# Antibody variants against the BAZ1A bromodomain

The target, the bromodomain of BAZ1A: GGVHELSAFEQLVVELVRHDDSWPFLKLVSKIQVPDYYDIIKKPIALNIIREKVNKCEYKLASEFIDDIELMFSNCFEYNPRNTSEAKAGTRLQAFFHIQAQKL

The starting antibody Fv, each chain numbered sequentially: VH: QVQLQESGPGLVKPSQTLSLTCTVSGHSIDYGFTWHWIRQHPGKGLEWIGSIYYGGRTDYNPSLKSLVTISADTSKNQFSLKLSSVTAADTAVYYCARGPYTTDNYYMDVWGQGTTVTVSS VL: DIQMTQSPSSVSASVGDRVTITCKASQSISSYVAWYQQKPGKAPEPLIYWASFNYSGVPSRFSGSGSGTDFTLTISSLQPEDFATYYCQQANSFPLTFGQGTKLEIK

Here is the predicted structure of the unmutated complex.
Amino acid sequence: GGVHELSAFEQLVVELVRHDDSWPFLKLVSKIQVPDYYDIIKKPIALNIIREKVNKCEYKLASEFIDDIELMFSNCFEYNPRNTSEAKAGTRLQAFFHIQAQKL
Amino acid sequence: QVQLQESGPGLVKPSQTLSLTCTVSGHSIDYGFTWHWIRQHPGKGLEWIGSIYYGGRTDYNPSLKSLVTISADTSKNQFSLKLSSVTAADTAVYYCARGPYTTDNYYMDVWGQGTTVTVSS
Amino acid sequence: DIQMTQSPSSVSASVGDRVTITCKASQSISSYVAWYQQKPGKAPEPLIYWASFNYSGVPSRFSGSGSGTDFTLTISSLQPEDFATYYCQQANSFPLTFGQGTKLEIK
């Protein structure tokens, strides 16, 4: 909750966006470019949406914020085979996220 | 906030099927993550049984693979373990657990309280 | 399968002591090790992940180190609530495997 906690969520999202491996996660996957994505992934989410939720104070608990970020990675690993550039980027960004989340 | 609770019969006869259910609260099981079953034999360490991913794929311990099934019921926010043809060697405390859905770092960040299962005639 | 071997099997120590527990993997697992604390009659609780990162809420007296095959858990100043059994886990590949445990007892 408080203003201090919301500032920490914003700082963490900014760090994720700035990370070199954020590129698969910045915006929702295009249905035109990846036609079958939304047949497989039922709860799509991306960093821009999470940042908007932080800006709108939609997260009441740190666990809700953490869960959305973990869902983002879960979608990546569910859709993408392990040897893809997307999955490898997800692995590195998730590791970075786990380190940064200790500050919450 | 996230809690896992195991349920099922505490006593099972040899050759029968052990069925356990993990009820998850404070978090939706179709919201990501990887969901695990682990057991602890009397006076011994921990043994990973298997996992189910939020998309429904499973991985099982090769030592149990032909005997084990893990499934999920998202409408009840539950995932379940069935272990067929049990023997006394399957007597253990059974835990469900959650961890990140990942490619190479499968630690468990939330554990259930455990349920004791005894296999005895 | 990757075997995890812990030593010692048990250790007797006093409040305030420094305690080190080691865990050896049968092959390289990079830094993909987790550590758990288990008190009698309770479920394991996470302490350390990724070899050296404390899980949320875990006191700073707990620390982990190592990479490759050799890993340590250190308690810098033992407290009464630290008497428990400690398990390492390789988190790298399936089947996930645990060390046999180290029981830490009050001297």

All structures and binding effects here are computed, not measured.

## Heavy-chain Tyr101→Arg

In CDR-H3, Tyr101 rests against target Ser74, Phe77 and Glu78, hydrogen-bonding to Glu78 and, through its backbone, Gln94. Does the arginine variant retain less predicted affinity than the starting design?

Yes, it retains less, so the start remains the current lead. No reliable pose emerges, but flexible arginine probably replaces the ring's flat packing surface poorly.

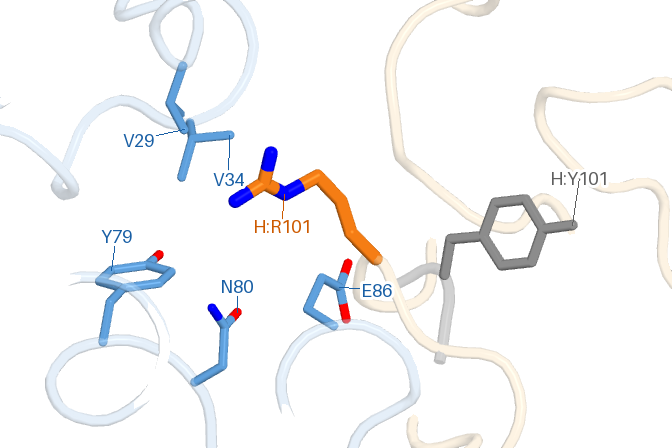
Heavy-chain Tyr101→Arg, with the old binder overlaid on the new pose, the old side chain gray, the new orange, and target Val29, Val34, Tyr79, Asn80 and Glu86 blue. The close-ups each come from a single predicted structure, whose polar contacts are dashed; the description keeps to bonds found in a majority of the models.

## Light-chain Phe53→Tyr

Phe53, in CDR-L2, lies against target Ile99 and Gln102. Is the tyrosine variant predicted to bind less or more avidly?

Far more avidly, and it becomes the current lead. Tyrosine touches the same residues, so the contacts leave the gain unexplained. Its hydroxyl may suit the polar surroundings of target Gln102.

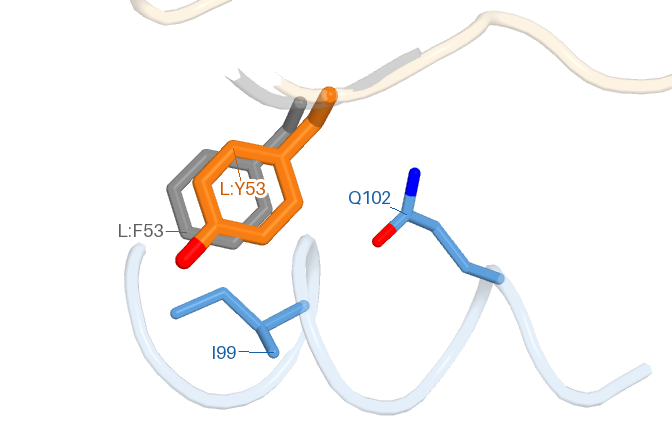
Light-chain Phe53→Tyr beside target Ile99 and Gln102.

## Heavy-chain Tyr31→Phe

Tyr31, in CDR-H1, contacts target Lys43, Asp67, Asp68 and Leu71 and hydrogen-bonds to Asp68. Does removing its hydroxyl make a better or a worse predicted binder?

A far worse one. The pose is uncertain, but phenylalanine cannot donate that hydrogen bond, a likely cause.

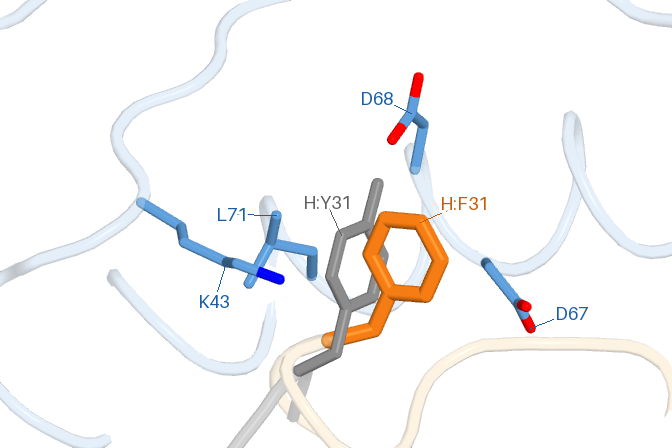
Heavy-chain Tyr31→Phe with target Lys43, Asp67, Asp68 and Leu71.

## Heavy-chain Arg57→Gln

Arg57, in CDR-H2, makes no lasting target contact in the current lead. What would you predict for target engagement with glutamine there?

Probably much weaker engagement. The model settles on no clear pose, and direct contacts offer no explanation. Positive charge may help near this acidic surface.

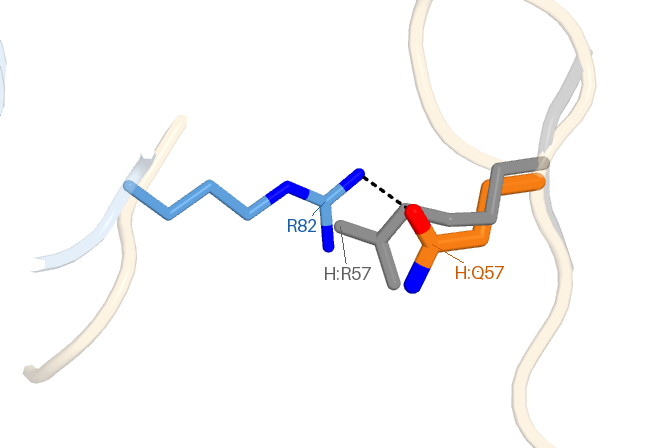
Heavy-chain Arg57→Gln near target Arg82, with the old binder overlaid on the new pose.

## Heavy-chain His27→Gln

His27, in CDR-H1, leans on target Asp67 and hydrogen-bonds to it. With glutamine instead, is the binder expected to attach better?

No, far less well, and its placement is unreliable. Glutamine can also donate hydrogen bonds, so the histidine ring's shape may be what matters.

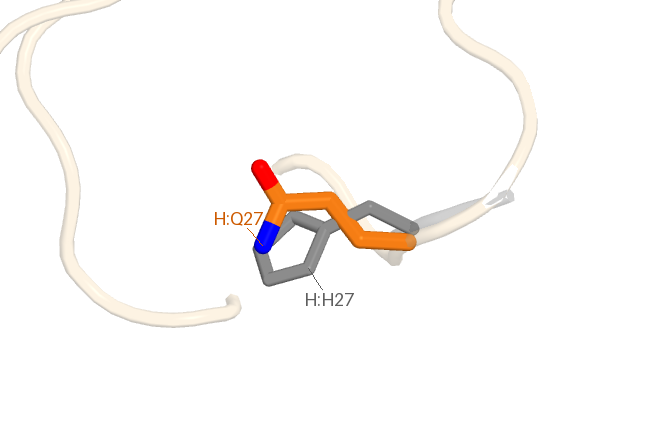
Heavy-chain His27→Gln, with the old binder overlaid on the new pose and no target residue within drawing range.

## Heavy-chain Tyr54→Trp

Tyr54, in CDR-H2, touches target Ser74 and hydrogen-bonds to Asn75. Which direction does predicted binding move with tryptophan?

Sharply downward. The new contacts cannot be trusted, but tryptophan lacks the hydroxyl and may be too bulky here.

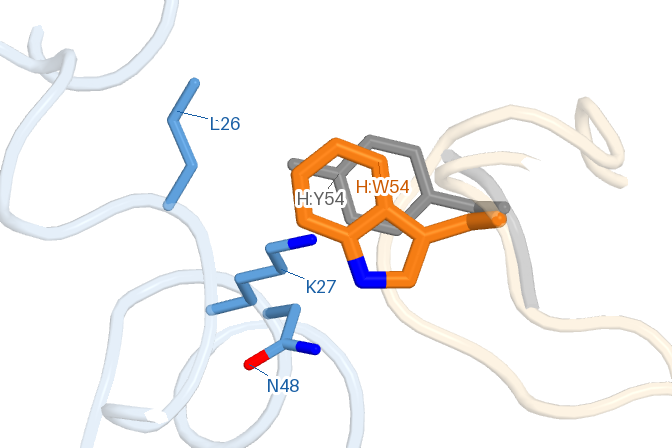
Heavy-chain Tyr54→Trp near target Leu26, Lys27 and Asn48, with the old binder overlaid on the new pose.

## Heavy-chain Pro100→Ala

Pro100, in CDR-H3, sits against target His98. Does the alanine variant retain less predicted affinity than the current lead?

Yes, far less, with no dependable pose. Alanine may be too small to preserve the packing or support the loop's shape.

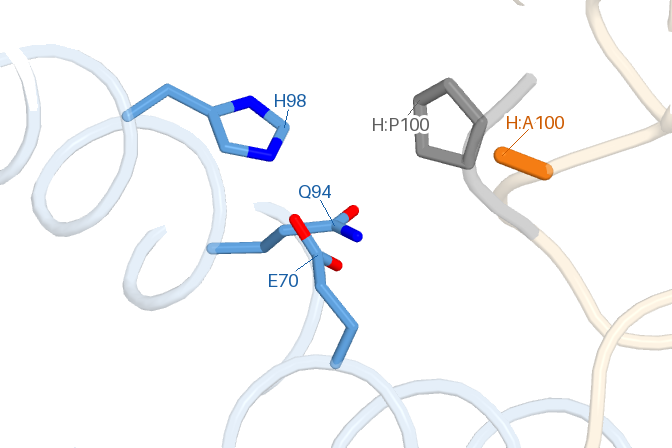
Heavy-chain Pro100→Ala with target Glu70, Gln94 and His98.

## Heavy-chain Gly55→Ser + light-chain Asn54→Leu

Gly55, in CDR-H2, only grazes target Glu78, while the backbone of Asn54, in CDR-L2, hydrogen-bonds to target Gln102. Would you expect this variant to bind less or more avidly?

Far more avidly, by prediction, and both edits enter the current lead. Heavy-chain Ser55 presses against target Glu78 and hydrogen-bonds to it, while light-chain Leu54 keeps the backbone bond. Heavy-chain Tyr54 gains contact with target Glu78 and hydrogen bonds to the backbone of Ser74 and Asn75. Heavy-chain Tyr31 loses its packing against target Asp68, and heavy-chain Tyr107 its hydrogen bond to target His98. The richer polar network plausibly helps, though neither edit is tested alone.

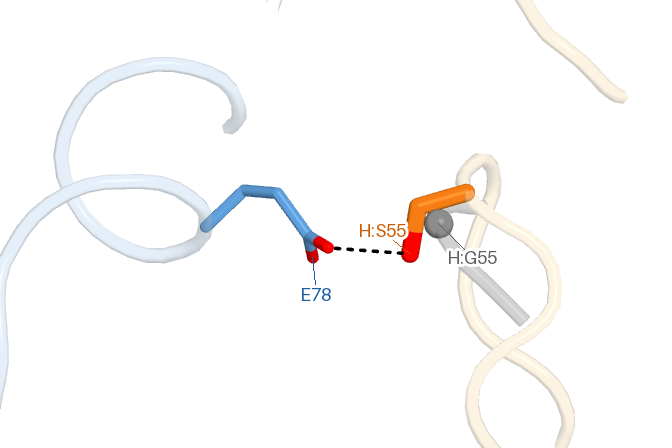
Heavy-chain Gly55→Ser beside target Glu78.

## Heavy-chain Arg57→Gln + light-chain Trp50→Phe

Arg57 now forms a salt bridge with target Glu78, and Trp50, in CDR-L2, covers target Ala95 and Ile99. Do these edits make a better or a worse predicted binder?

A worse one. Glutamine offers target Glu78 only a hydrogen bond, and phenylalanine finds no consistent contact. Heavy-chain Tyr106 loses its bond to target Arg82, although heavy-chain Tyr31 regains packing against target Asp68. Lost charge pairing and a smaller ring could both contribute.

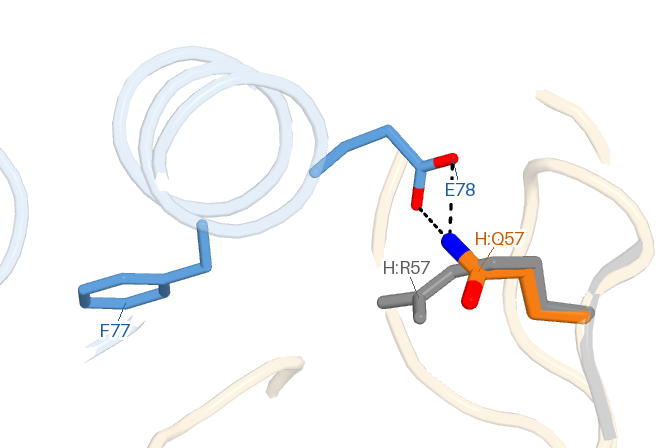
Heavy-chain Arg57→Gln with target Phe77 and Glu78.

## Heavy-chain Pro100→Ile + light-chain Leu54→Gly

Pro100 meets target His98, and Leu54 holds target Gln102 through a backbone hydrogen bond. What consequence would you predict for target engagement?

Probably little change, so the current lead stays. Both contacts survive: isoleucine may supply bulk that alanine lacks, and a backbone bond needs no side chain. Target Arg82 trades its hydrogen bond with heavy-chain Tyr106 for a salt bridge with heavy-chain Asp104. Heavy-chain Phe33 leaves target Asp67, and light-chain Tyr49 loses its bond to target His98, so gains and losses may cancel.

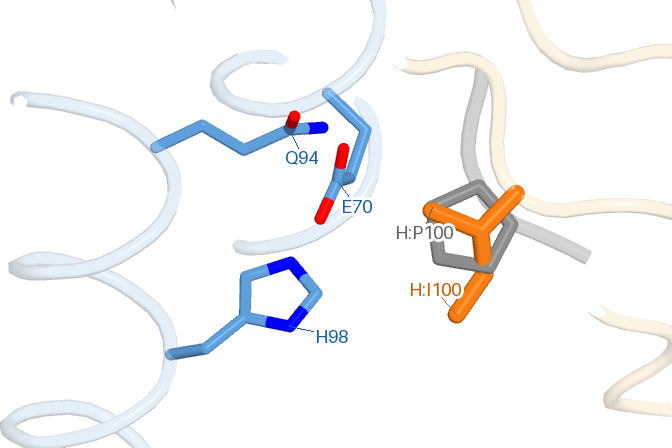
Heavy-chain Pro100→Ile with target Glu70, Gln94 and His98.

## Heavy-chain Tyr107→Leu

Tyr107, in CDR-H3, also flanks target His98. With leucine there, is the binder predicted to attach better than before?

No, much less well. Its position on the target is unresolved, but branched leucine probably fits against histidine less snugly than a flat ring does.

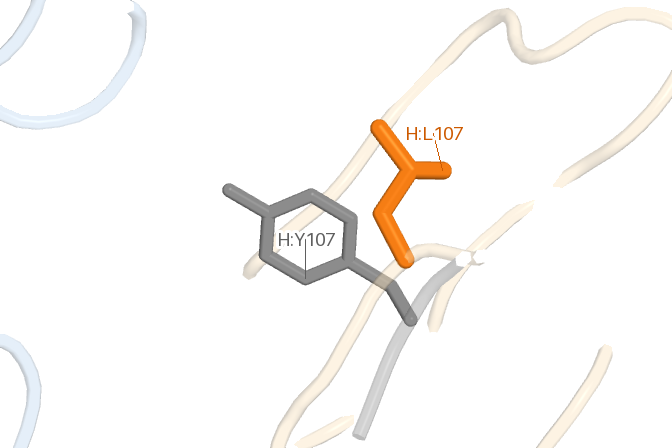
Heavy-chain Tyr107→Leu, with the old binder overlaid on the new pose and no target residue within drawing range.

## Heavy-chain Phe33→Tyr + light-chain Trp50→Tyr

Phe33, in CDR-H1, touches target Asp67 and Glu70, and its backbone hydrogen-bonds to Ser74. Trp50 still covers target Ala95 and Ile99. Which way does modelled binding move?

Upward, and both edits join the current lead. Heavy-chain Tyr33 keeps those contacts and adds a hydrogen bond to target Asp67. Light-chain Tyr50 keeps target Ala95 and exchanges Ile99 for packing and a hydrogen bond with His98, a bond phenylalanine's ring cannot make. Either new hydroxyl, or both, may explain the gain.

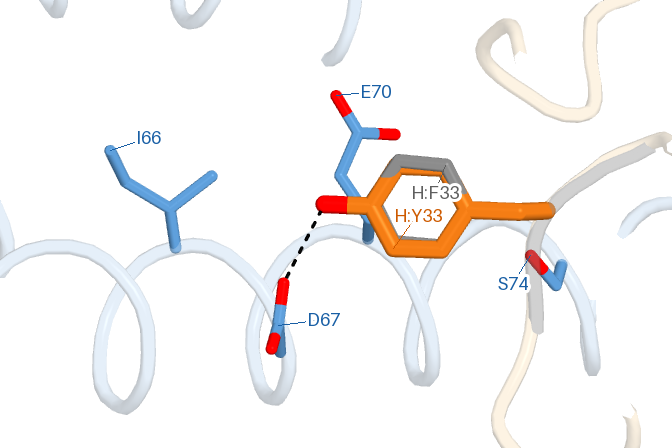
Heavy-chain Phe33→Tyr with target Ile66, Asp67, Glu70 and Ser74.

## Heavy-chain Tyr101→His

Tyr101 still spans target Ser74, Phe77 and Glu78, with hydrogen bonds to Glu78 and Gln94. Does the histidine variant retain less predicted affinity?

Yes, it retains less. Histidine keeps the hydrogen bonds but stops packing against target Glu78, which heavy-chain Arg57 now does, and light-chain Tyr49 loses its packing with target His98. Taken with the arginine variant, this suggests that tyrosine's broad ring matters.

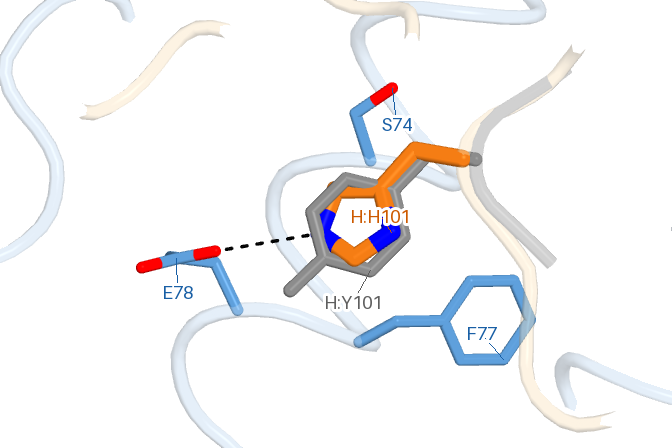
Heavy-chain Tyr101→His with target Ser74, Phe77 and Glu78.

## Heavy-chain Gly32→Tyr + heavy-chain Arg57→Asn

Gly32, in CDR-H1, just brushes target Leu71 and Ser74, while Arg57 pairs with target Glu78. Is this variant predicted to bind less or more avidly?

Far less avidly, without a credible pose. Tyrosine may crowd the target helix, and asparagine cannot form the salt bridge, but their effects cannot be separated.

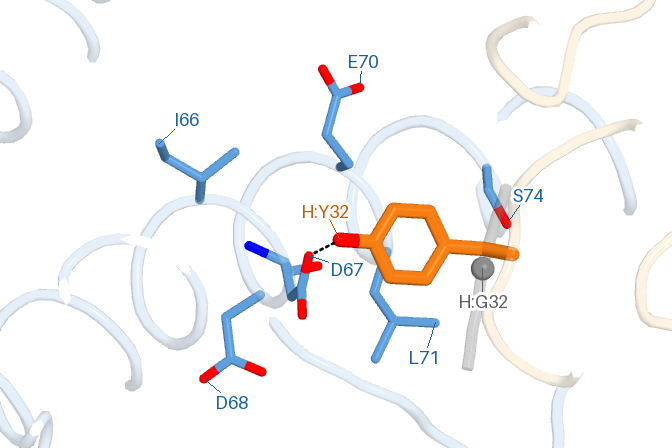
Heavy-chain Gly32→Tyr with target Asp67, Glu70, Leu71, Ser74 and their neighbours.

## What this target wants from a binder

The best design overall carries heavy-chain Phe33→Tyr + Gly55→Ser and light-chain Trp50→Tyr + Phe53→Tyr + Asn54→Leu, and is predicted to bind far better than the start.

Its sequence: VH: QVQLQESGPGLVKPSQTLSLTCTVSGHSIDYGYTWHWIRQHPGKGLEWIGSIYYSGRTDYNPSLKSLVTISADTSKNQFSLKLSSVTAADTAVYYCARGPYTTDNYYMDVWGQGTTVTVSS VL: DIQMTQSPSSVSASVGDRVTITCKASQSISSYVAWYQQKPGKAPEPLIYYASYLYSGVPSRFSGSGSGTDFTLTISSLQPEDFATYYCQQANSFPLTFGQGTKLEIK

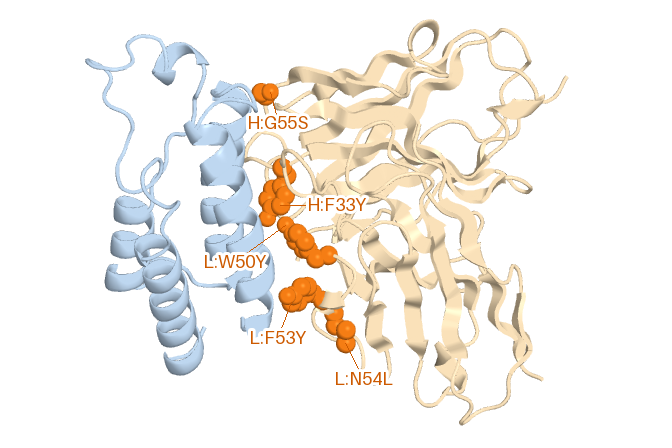
The whole final complex, with the target pale blue, the binder pale orange and side chains differing from the start as orange spheres.

The predictions favor rings that both pack and hydrogen-bond along the target's acidic helix from Asp67 to Glu78: heavy-chain His27, Tyr31, Tyr33, Tyr54 and Tyr101. Around target Glu78, they also favor a small hydroxyl at heavy-chain position 55 and a positive charge at 57.

Along the target's Ala95 to Gln102 stretch, they favor tyrosines at light-chain positions 50 and 53 and heavy-chain position 107, with proline or possibly isoleucine at heavy-chain position 100. Light-chain position 54 makes contact through its backbone and appears tolerant.

They disfavor removing the heavy-chain Tyr31 hydroxyl, neutralizing heavy-chain Arg57, shrinking heavy-chain Pro100, replacing the favored heavy-chain rings and, less certainly, adding bulk at heavy-chain Gly32.